Client: Which surface of the target does this nanobody cover? The target is a Streptosporangiaceae sigma factor, possibly just one domain of it.

Target sequence: MSGVEHDFGAFVAARATSLLRVAYLACGDETEAEDLLQTALERTYRKWDRVDHDNPEPYVRRVIVNAAISRARRRAVLSIVPMHSPPERPARGGGPG

Starting nanobody: EVQLVESGGGLVQAGGSLRLSCVASGIASKLRFMAWYRQPPGNERDWVATIYRYFPFYADSVKGRFTVSRDNAKNTLYLQMNSLEPEDTATYYCWDNGNKIWGQGTLVTVSS

Backbone model:
């Protein structure tokens, strides 16, 4: 069943903001998050005829996360800097709030 | 307030080319997701192309013939349309996803 997201353009219009948030959570950096989302959209676009058009978002989220892992591993290989810490959730803050 | 103004439409023979422009006035730093849509006479508005930052995506019907691009210094989105066919006849609209704003449209007529 193809709702409002049956073509790639409609999907992007409906989901882009939430997907950017997923990318940010995966890497912790706003600029890198935009790069990750761009990569994920490109890959989803190339495989659009094979993606479940009724529910494409889980596929795209997986592409984002995998791209984030690959970038973190490449960064670790090219530098001595330790692997990136787990994505920061809303900080538990220093105290009540 | 952001406004979008399209231009470049007109009458062209099949096989010809046109370049559309969409100038954004107002808050230009939000031009991350922009798109072209078109509305053929008597039909619904159809997606044509989207650009995220500088990466383009196309509807199957225009892939290979149309190129979307942008110039952030001029706050302008472009659509280069080559190998035009009569079914490309439509009013073309610019869309800014961030502000949820449409332009007024520019008419493209492709004659046989």
């Amino acid at each position: 069943m193809s709702g409002v997201e049956h073509d790639f353009g409609a999907f992007v219009a409906a989901r882009a903001t939430s997907l950017l948030r997923v990318a940010y959570l995966a890497c912790g950096d706003e600029t890198e998050a935009e790069d990750l989302l761009q990569t994920a959209l490109e890959r989803t676009y190339r495989k659009w005829d094979r993606v479940d058009h009724d529910n494409p978002e889980p596929y795209v989220r997986r592409v984002i996360v995998n791209a984030a892992i690959s970038r973190a591993r490449r960064r670790a290989v090219l530098s001595i800097v330790p692997m990136h810490s787990p994505p920061e959730r809303p900080a538990r803050g220093g105290g009540p709030g | 307030e952001v406004q979008l103004v399209e231009s470049g439409g007109g009458l062209v023979q099949a096989g010809g080319s046109l370049r559309l422009s969409c100038v954004a006035s107002g808050i230009a730093s939000k031009l991350r997701f922009m798109a072209w849509y078109r509305q053929p006479p008597g039909n619904e508005r159809d997606w044509v192309a989207t650009i995220y930052r500088y990466f383009p995506f196309y509807a199957d019907s225009v892939k290979g013939r149309f190129t979307v691009s942008r110039d952030n210094a001029k706050n302008t989105l472009y659509l280069q349309m080559n190998s035009l066919e009569p079914e490309d006849t439509a009013t073309y609209y610019c869309w800014d996803n961030g502000n949820k704003i449409w332009g007024q449209g520019t008419l493209v007529t492709v004659s046989s």

Consultant: A mostly helical surface, with a largely nonpolar patch formed by target F8, G9, V12, A13, A16, L37, L41 and Y45, alongside polar Q38 and acidic E34, D35 and E42. Numbering is sequential along each chain, not an antibody scheme. All structures and binding effects here are computed rather than measured.

Client: What does the first trial, F33A/F57Y/N97D, do to the binder?

Consultant: It is predicted to strengthen binding and becomes the parent, the design that further mutations build on. Binder F33 lies against target V12, A16, L37 and L41, whereas A33 only grazes V12 and A16, and the pose shifts. Y57 keeps target F8 and Y45, trading L41 and E42 for G9. D97 retains target A13 and adds hydrogen bonds to A16 and T17, while binder T50 gains one to the target G9 backbone. Less bulk may let the binder settle differently, but no mutation can be credited alone.

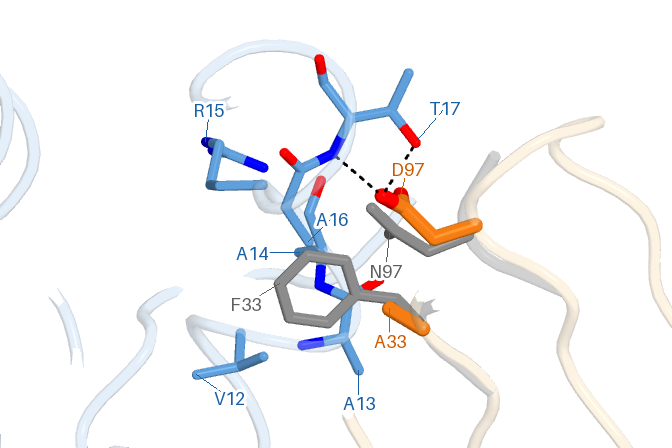
N97D and F33A near target V12 to T17, with old side chains gray, new ones orange and target residues blue. These views use one predicted model apiece and draw its polar contacts as dashes; some don't hold up in repeat predictions, and the text doesn't count them.

Client: How about Y52H/W95E/D97T?

Consultant: That is expected to hurt badly, leaving no reliable pose. In the parent, Y52 rests against target V12, A16, L37, Q38 and L41, W95 contacts target A13 and hydrogen-bonds to its backbone, and D97 holds target A16 and T17. Replacing both large aromatics plausibly strips away nonpolar contact.

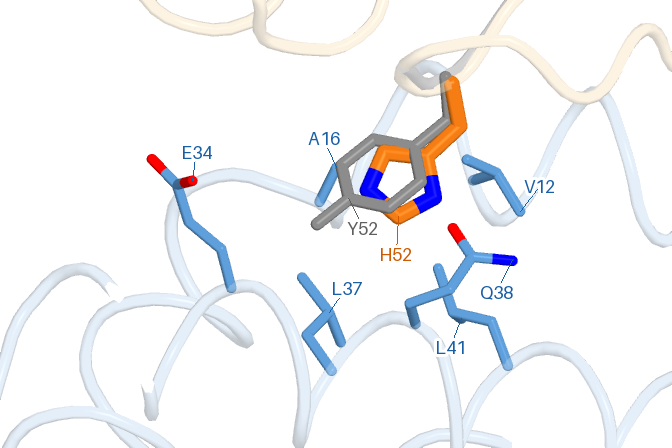
Y52H among target V12, A16, L37, Q38 and L41.

Client: And Y52H/R53P/D97E?

Consultant: The modelled interaction gets much weaker. In a shifted pose, H52 reaches target A16 and T17 but leaves L37, Q38 and L41. P53 forfeits arginine's salt bridge to target D35 and hydrogen bond to the E34 backbone. E97 keeps the charge yet touches only target A13, so side-chain length may matter there.

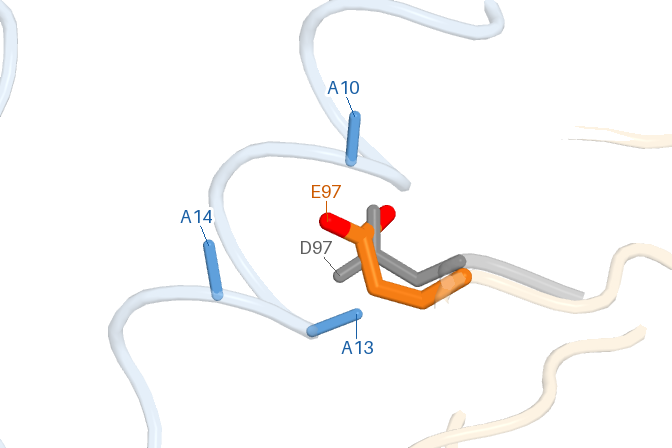
D97E beside target A10, A13 and A14.

Client: What happens with A33L/Y57A?

Consultant: It underperforms heavily in silico, with no dependable placement. Alanine removes the ring that covers target F8, G9 and Y45, while leucine adds bulk near target V12 and A16. Lost packing, crowding or both could be responsible.

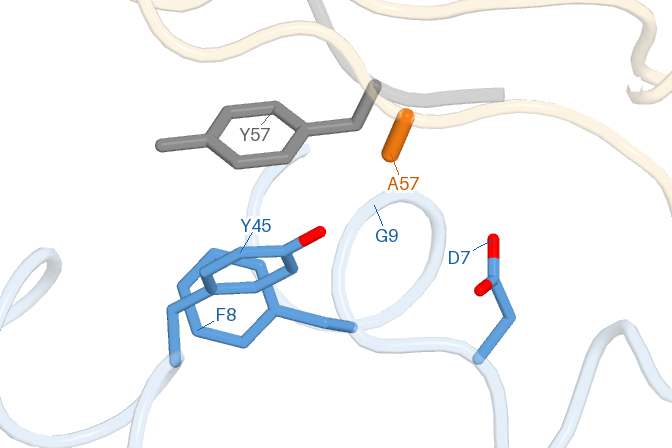
Y57A near target F8, G9 and Y45.

Client: And R32Y/A35V/Y57V?

Consultant: Binding is predicted to weaken sharply, and the pose is uncertain. The parent's R32 touches target L20 and forms salt bridges with E30 and E34, which tyrosine cannot make. Valine enlarges binder position 35 beside target A13, and at 57 it probably lacks the reach of a ring.

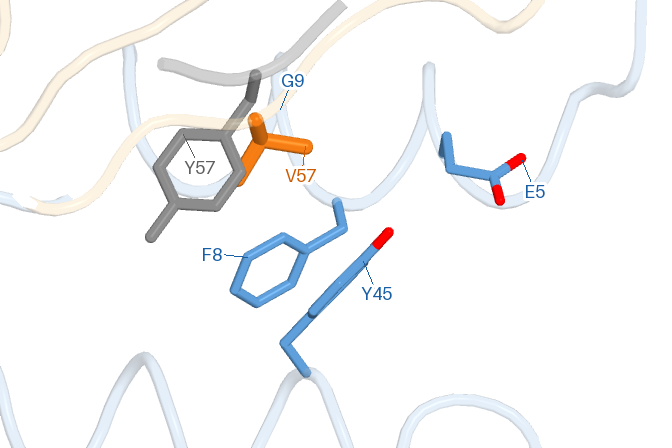
Y57V with target F8, G9 and Y45.

Client: What about T50V/Y52R?

Consultant: The pair is expected to hurt greatly, and no convincing complex emerges. Binder T50 fits against target G9, V12 and A13 and hydrogen-bonds to the G9 backbone. Valine has a similar shape but no hydroxyl. Arginine at 52 would bring a charge toward target L37 and L41, probably a poor match.

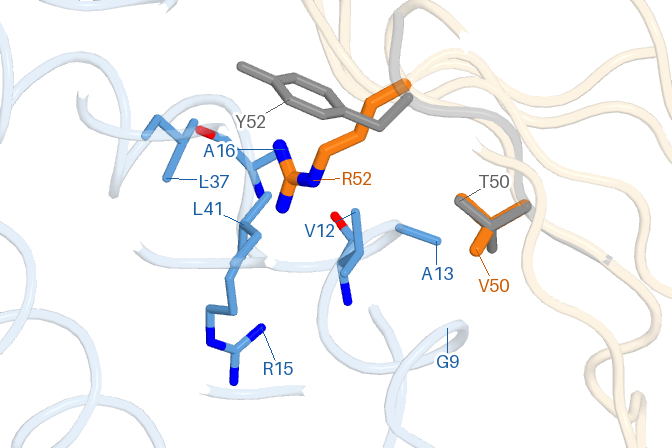
Y52R and T50V near target G9, V12, A13, L37 and L41.

Client: How does R32H/D97M fare?

Consultant: It underperforms the parent by a wide margin in silico. H32 loses target L20 and the salt bridges. M97 still touches target A13 and bonds to T17 through its own backbone, but aspartate's other hydrogen bonds vanish, as does binder W95's packing against target A13. Methionine seems a poor substitute for a short hydrogen-bond acceptor.

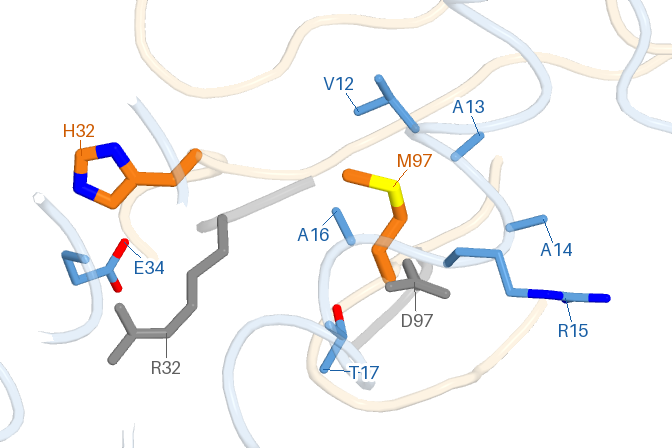
D97M and R32H with target A13, A16, T17 and E34.

Client: And F55L/G98A?

Consultant: This is expected to help, and it becomes the parent. Binder F55 touches target Q38, while L55 reaches E42 too. A98, like glycine, only brushes target T17, though it may stiffen the loop. Binder Y52 gains a hydrogen bond to the target E34 backbone and gives up V12 and A16. Either mutation could account for the gain.

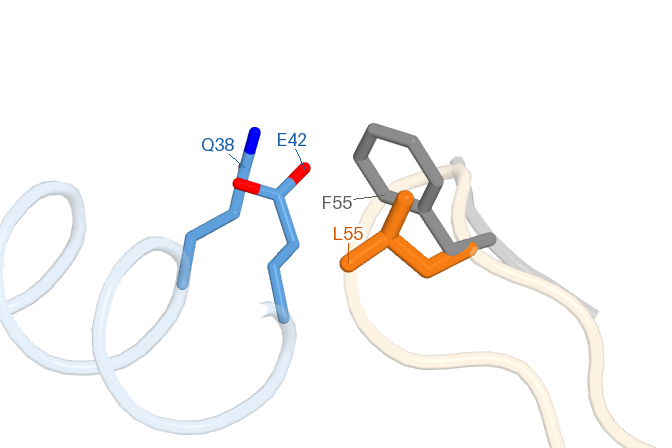
F55L beside target Q38 and E42.

Client: What does R32Y/T50V/Y57G do?

Consultant: The modelled interaction becomes far weaker, without a trustworthy pose. R32's only steady contact in this parent is target L20. The likelier costs are losing the hydroxyl facing target G9 and the ring against target F8 and Y45.

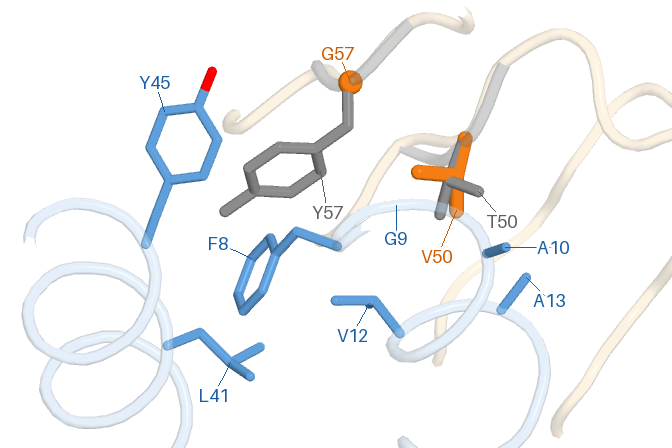
T50V and Y57G near target F8, G9, V12, A13 and Y45.

Client: And Y52L/Y57S/D97R?

Consultant: It is predicted to weaken binding severely, and the binder cannot be placed reliably. Both tyrosine rings go, one from target L37, Q38 and L41, the other from F8, G9 and Y45. Arginine also puts a long hydrogen-bond donor where aspartate offers acceptors to target A16 and T17.

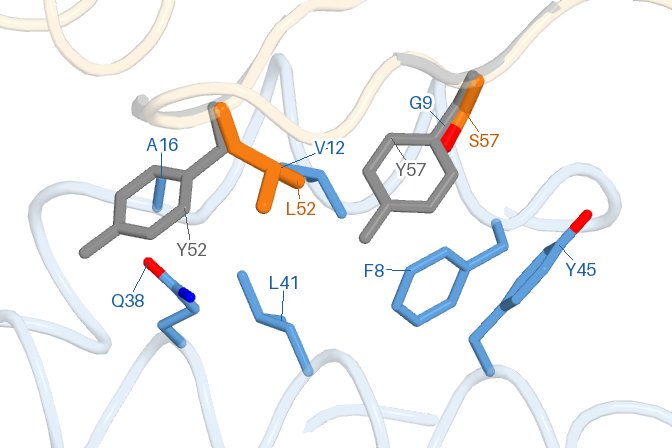
Y52L and Y57S with target F8, G9, Q38, L41 and Y45.

Client: What of A33Q/Y52N/D97A?

Consultant: In silico it underperforms badly, with no clear pose. Glutamine may crowd target V12 and A16, asparagine probably cannot span target L37 to L41 as tyrosine does, and alanine's side chain offers target T17 no hydrogen bond.

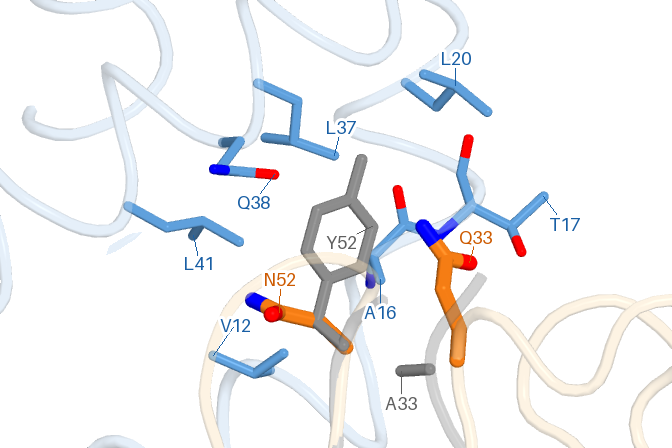
Y52N and A33Q near target V12, A16, L37, Q38 and L41.

Client: How about L31Q/R32L?

Consultant: Predicted binding is essentially unchanged, so the parent stays. Binder position 31 has no lasting target contact either way, and L32 meets target L20 just as R32 does. This suggests that arginine's nonpolar stem matters more than its charge in this parent.

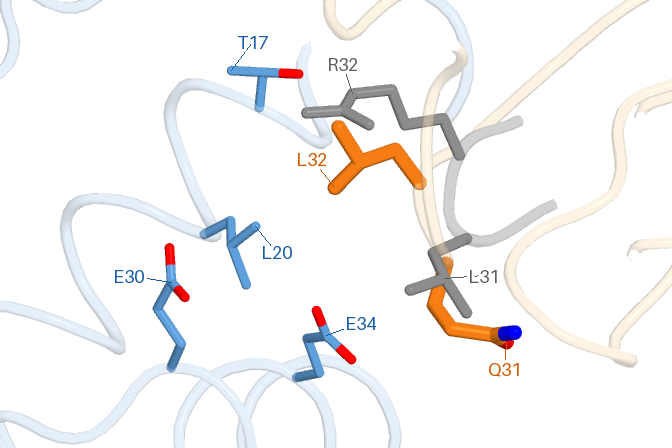
R32L and L31Q with target T17, L20, E30 and E34.

Client: And L31P/T50Q?

Consultant: That is expected to hurt a great deal. The binder adopts a different pose, with Q50 against target P90 instead of G9, V12 and A13. Glutamine may be too long for the original site. P31 makes no steady contact, but could distort its loop.

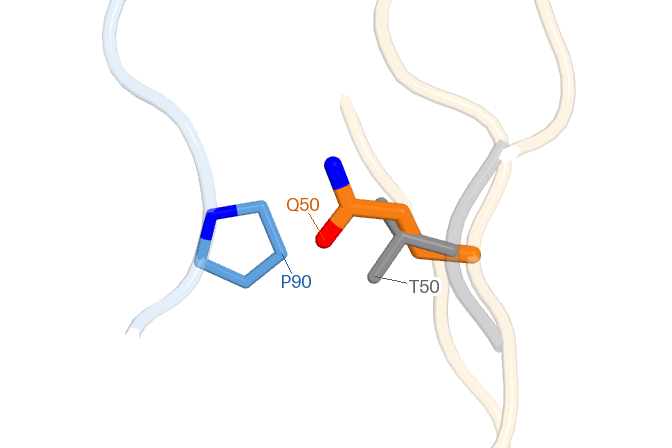
T50Q beside target P90.

Client: What comes of T50S/R53H/Y57K?

Consultant: The modelled interaction weakens drastically, and no pose is dependable. Serine keeps a hydroxyl for target G9 but drops threonine's methyl. Histidine, shorter and mostly neutral, is unlikely to reproduce arginine's bonds to target E34, D35 and Q38. Lysine offers target F8 and Y45 no aromatic face.

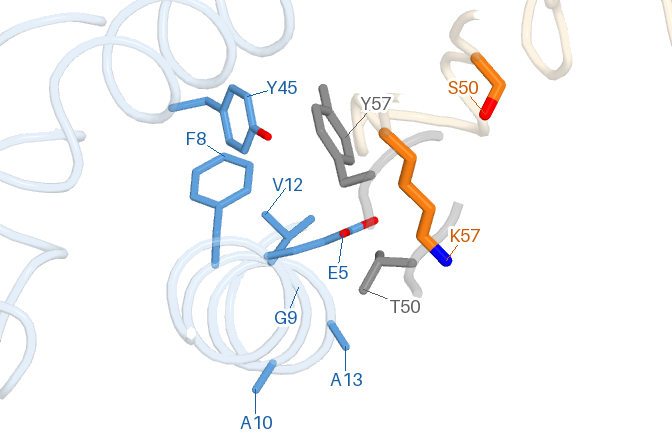
Y57K and T50S near target F8, G9, V12, A13 and Y45.

Client: And L31I/D97N?

Consultant: It is predicted to weaken binding greatly. N97 bonds to the target A13 backbone in place of A16 and T17. The pose shifts, and packing is lost between binder R32 and target L20, and between binder T50 and target G9. Since binder position 31 still makes no steady contact, losing the carboxylate is the likelier cause, though it is not isolated.

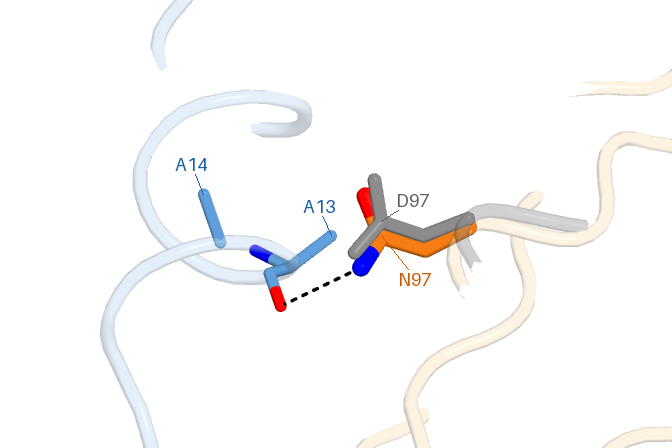
D97N beside target A13 and A14.

Client: How does T50N/Y52I compare?

Consultant: It strongly underperforms in silico and yields no credible pose. Asparagine may fit target G9, V12 and A13 less snugly than threonine. Isoleucine is hydrophobic, but lacks tyrosine's flat ring for target L37 and L41 and its hydroxyl for the E34 backbone.

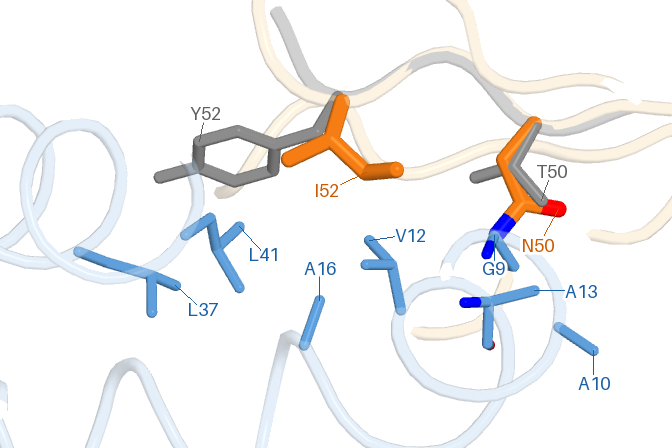
Y52I and T50N with target G9, V12, A13, L37 and L41.

Client: What about S29R/R32I/Y54V?

Consultant: The modelled interaction gets stronger, and these mutations are carried forward. I32 preserves the contact with target L20, V54 skims target Q38 where tyrosine has no steady partner, and position 29 stays out of contact. Binder A98 gains a backbone hydrogen bond to target T17. These small differences do not reveal which mutation helps.

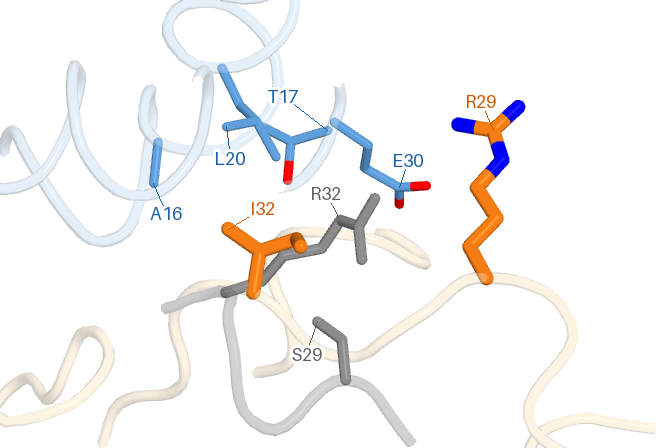
R32I and S29R with target A16, T17, L20 and E30.

Client: Which design is best overall?

Consultant: The one carrying S29R/R32I/F33A/Y54V/F55L/F57Y/N97D/G98A. It far outperforms the start in silico, and its interface is predicted with confidence.

Final sequence: EVQLVESGGGLVQAGGSLRLSCVASGIARKLIAMAWYRQPPGNERDWVATIYRVLPYYADSVKGRFTVSRDNAKNTLYLQMNSLEPEDTATYYCWDDANKIWGQGTLVTVSS

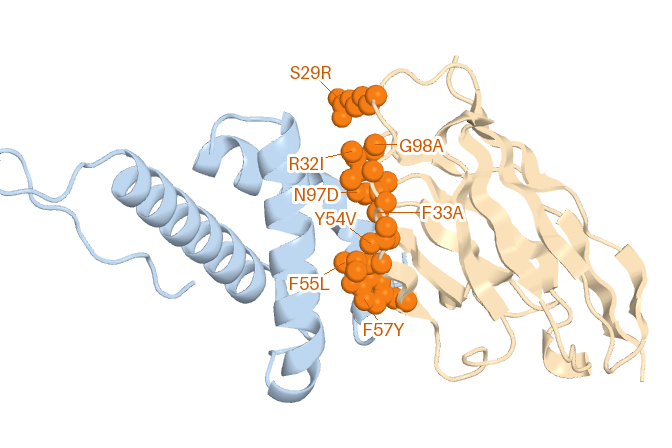
The final complex, with the target pale blue, the binder pale orange and side chains that differ from the start as orange spheres.

Client: So what does this target want from a binder?

Consultant: The predictions favor short polar side chains that reach the target's backbone: binder T50 at target G9, and binder D97 at target A16 and T17. Around them they favor aromatics, with Y52 across target L37, Q38 and L41, Y57 against target F8, G9 and Y45, W47 over target D7, G9 and A10, and W95 at target A13. Positive charges suit the acidic edge, where binder K30 pairs with target E34 and binder R53 with target D35. Aliphatic side chains serve at binder 32, facing target L20, and at 55, facing target Q38 and E42, while 33 appears best kept small.

The predictions argue against replacing binder T50, Y52, R53, Y57 or D97, even with similar residues. Every trial that replaces one is expected to bind far more weakly, although each carries several mutations, so the individual requirements remain inferences.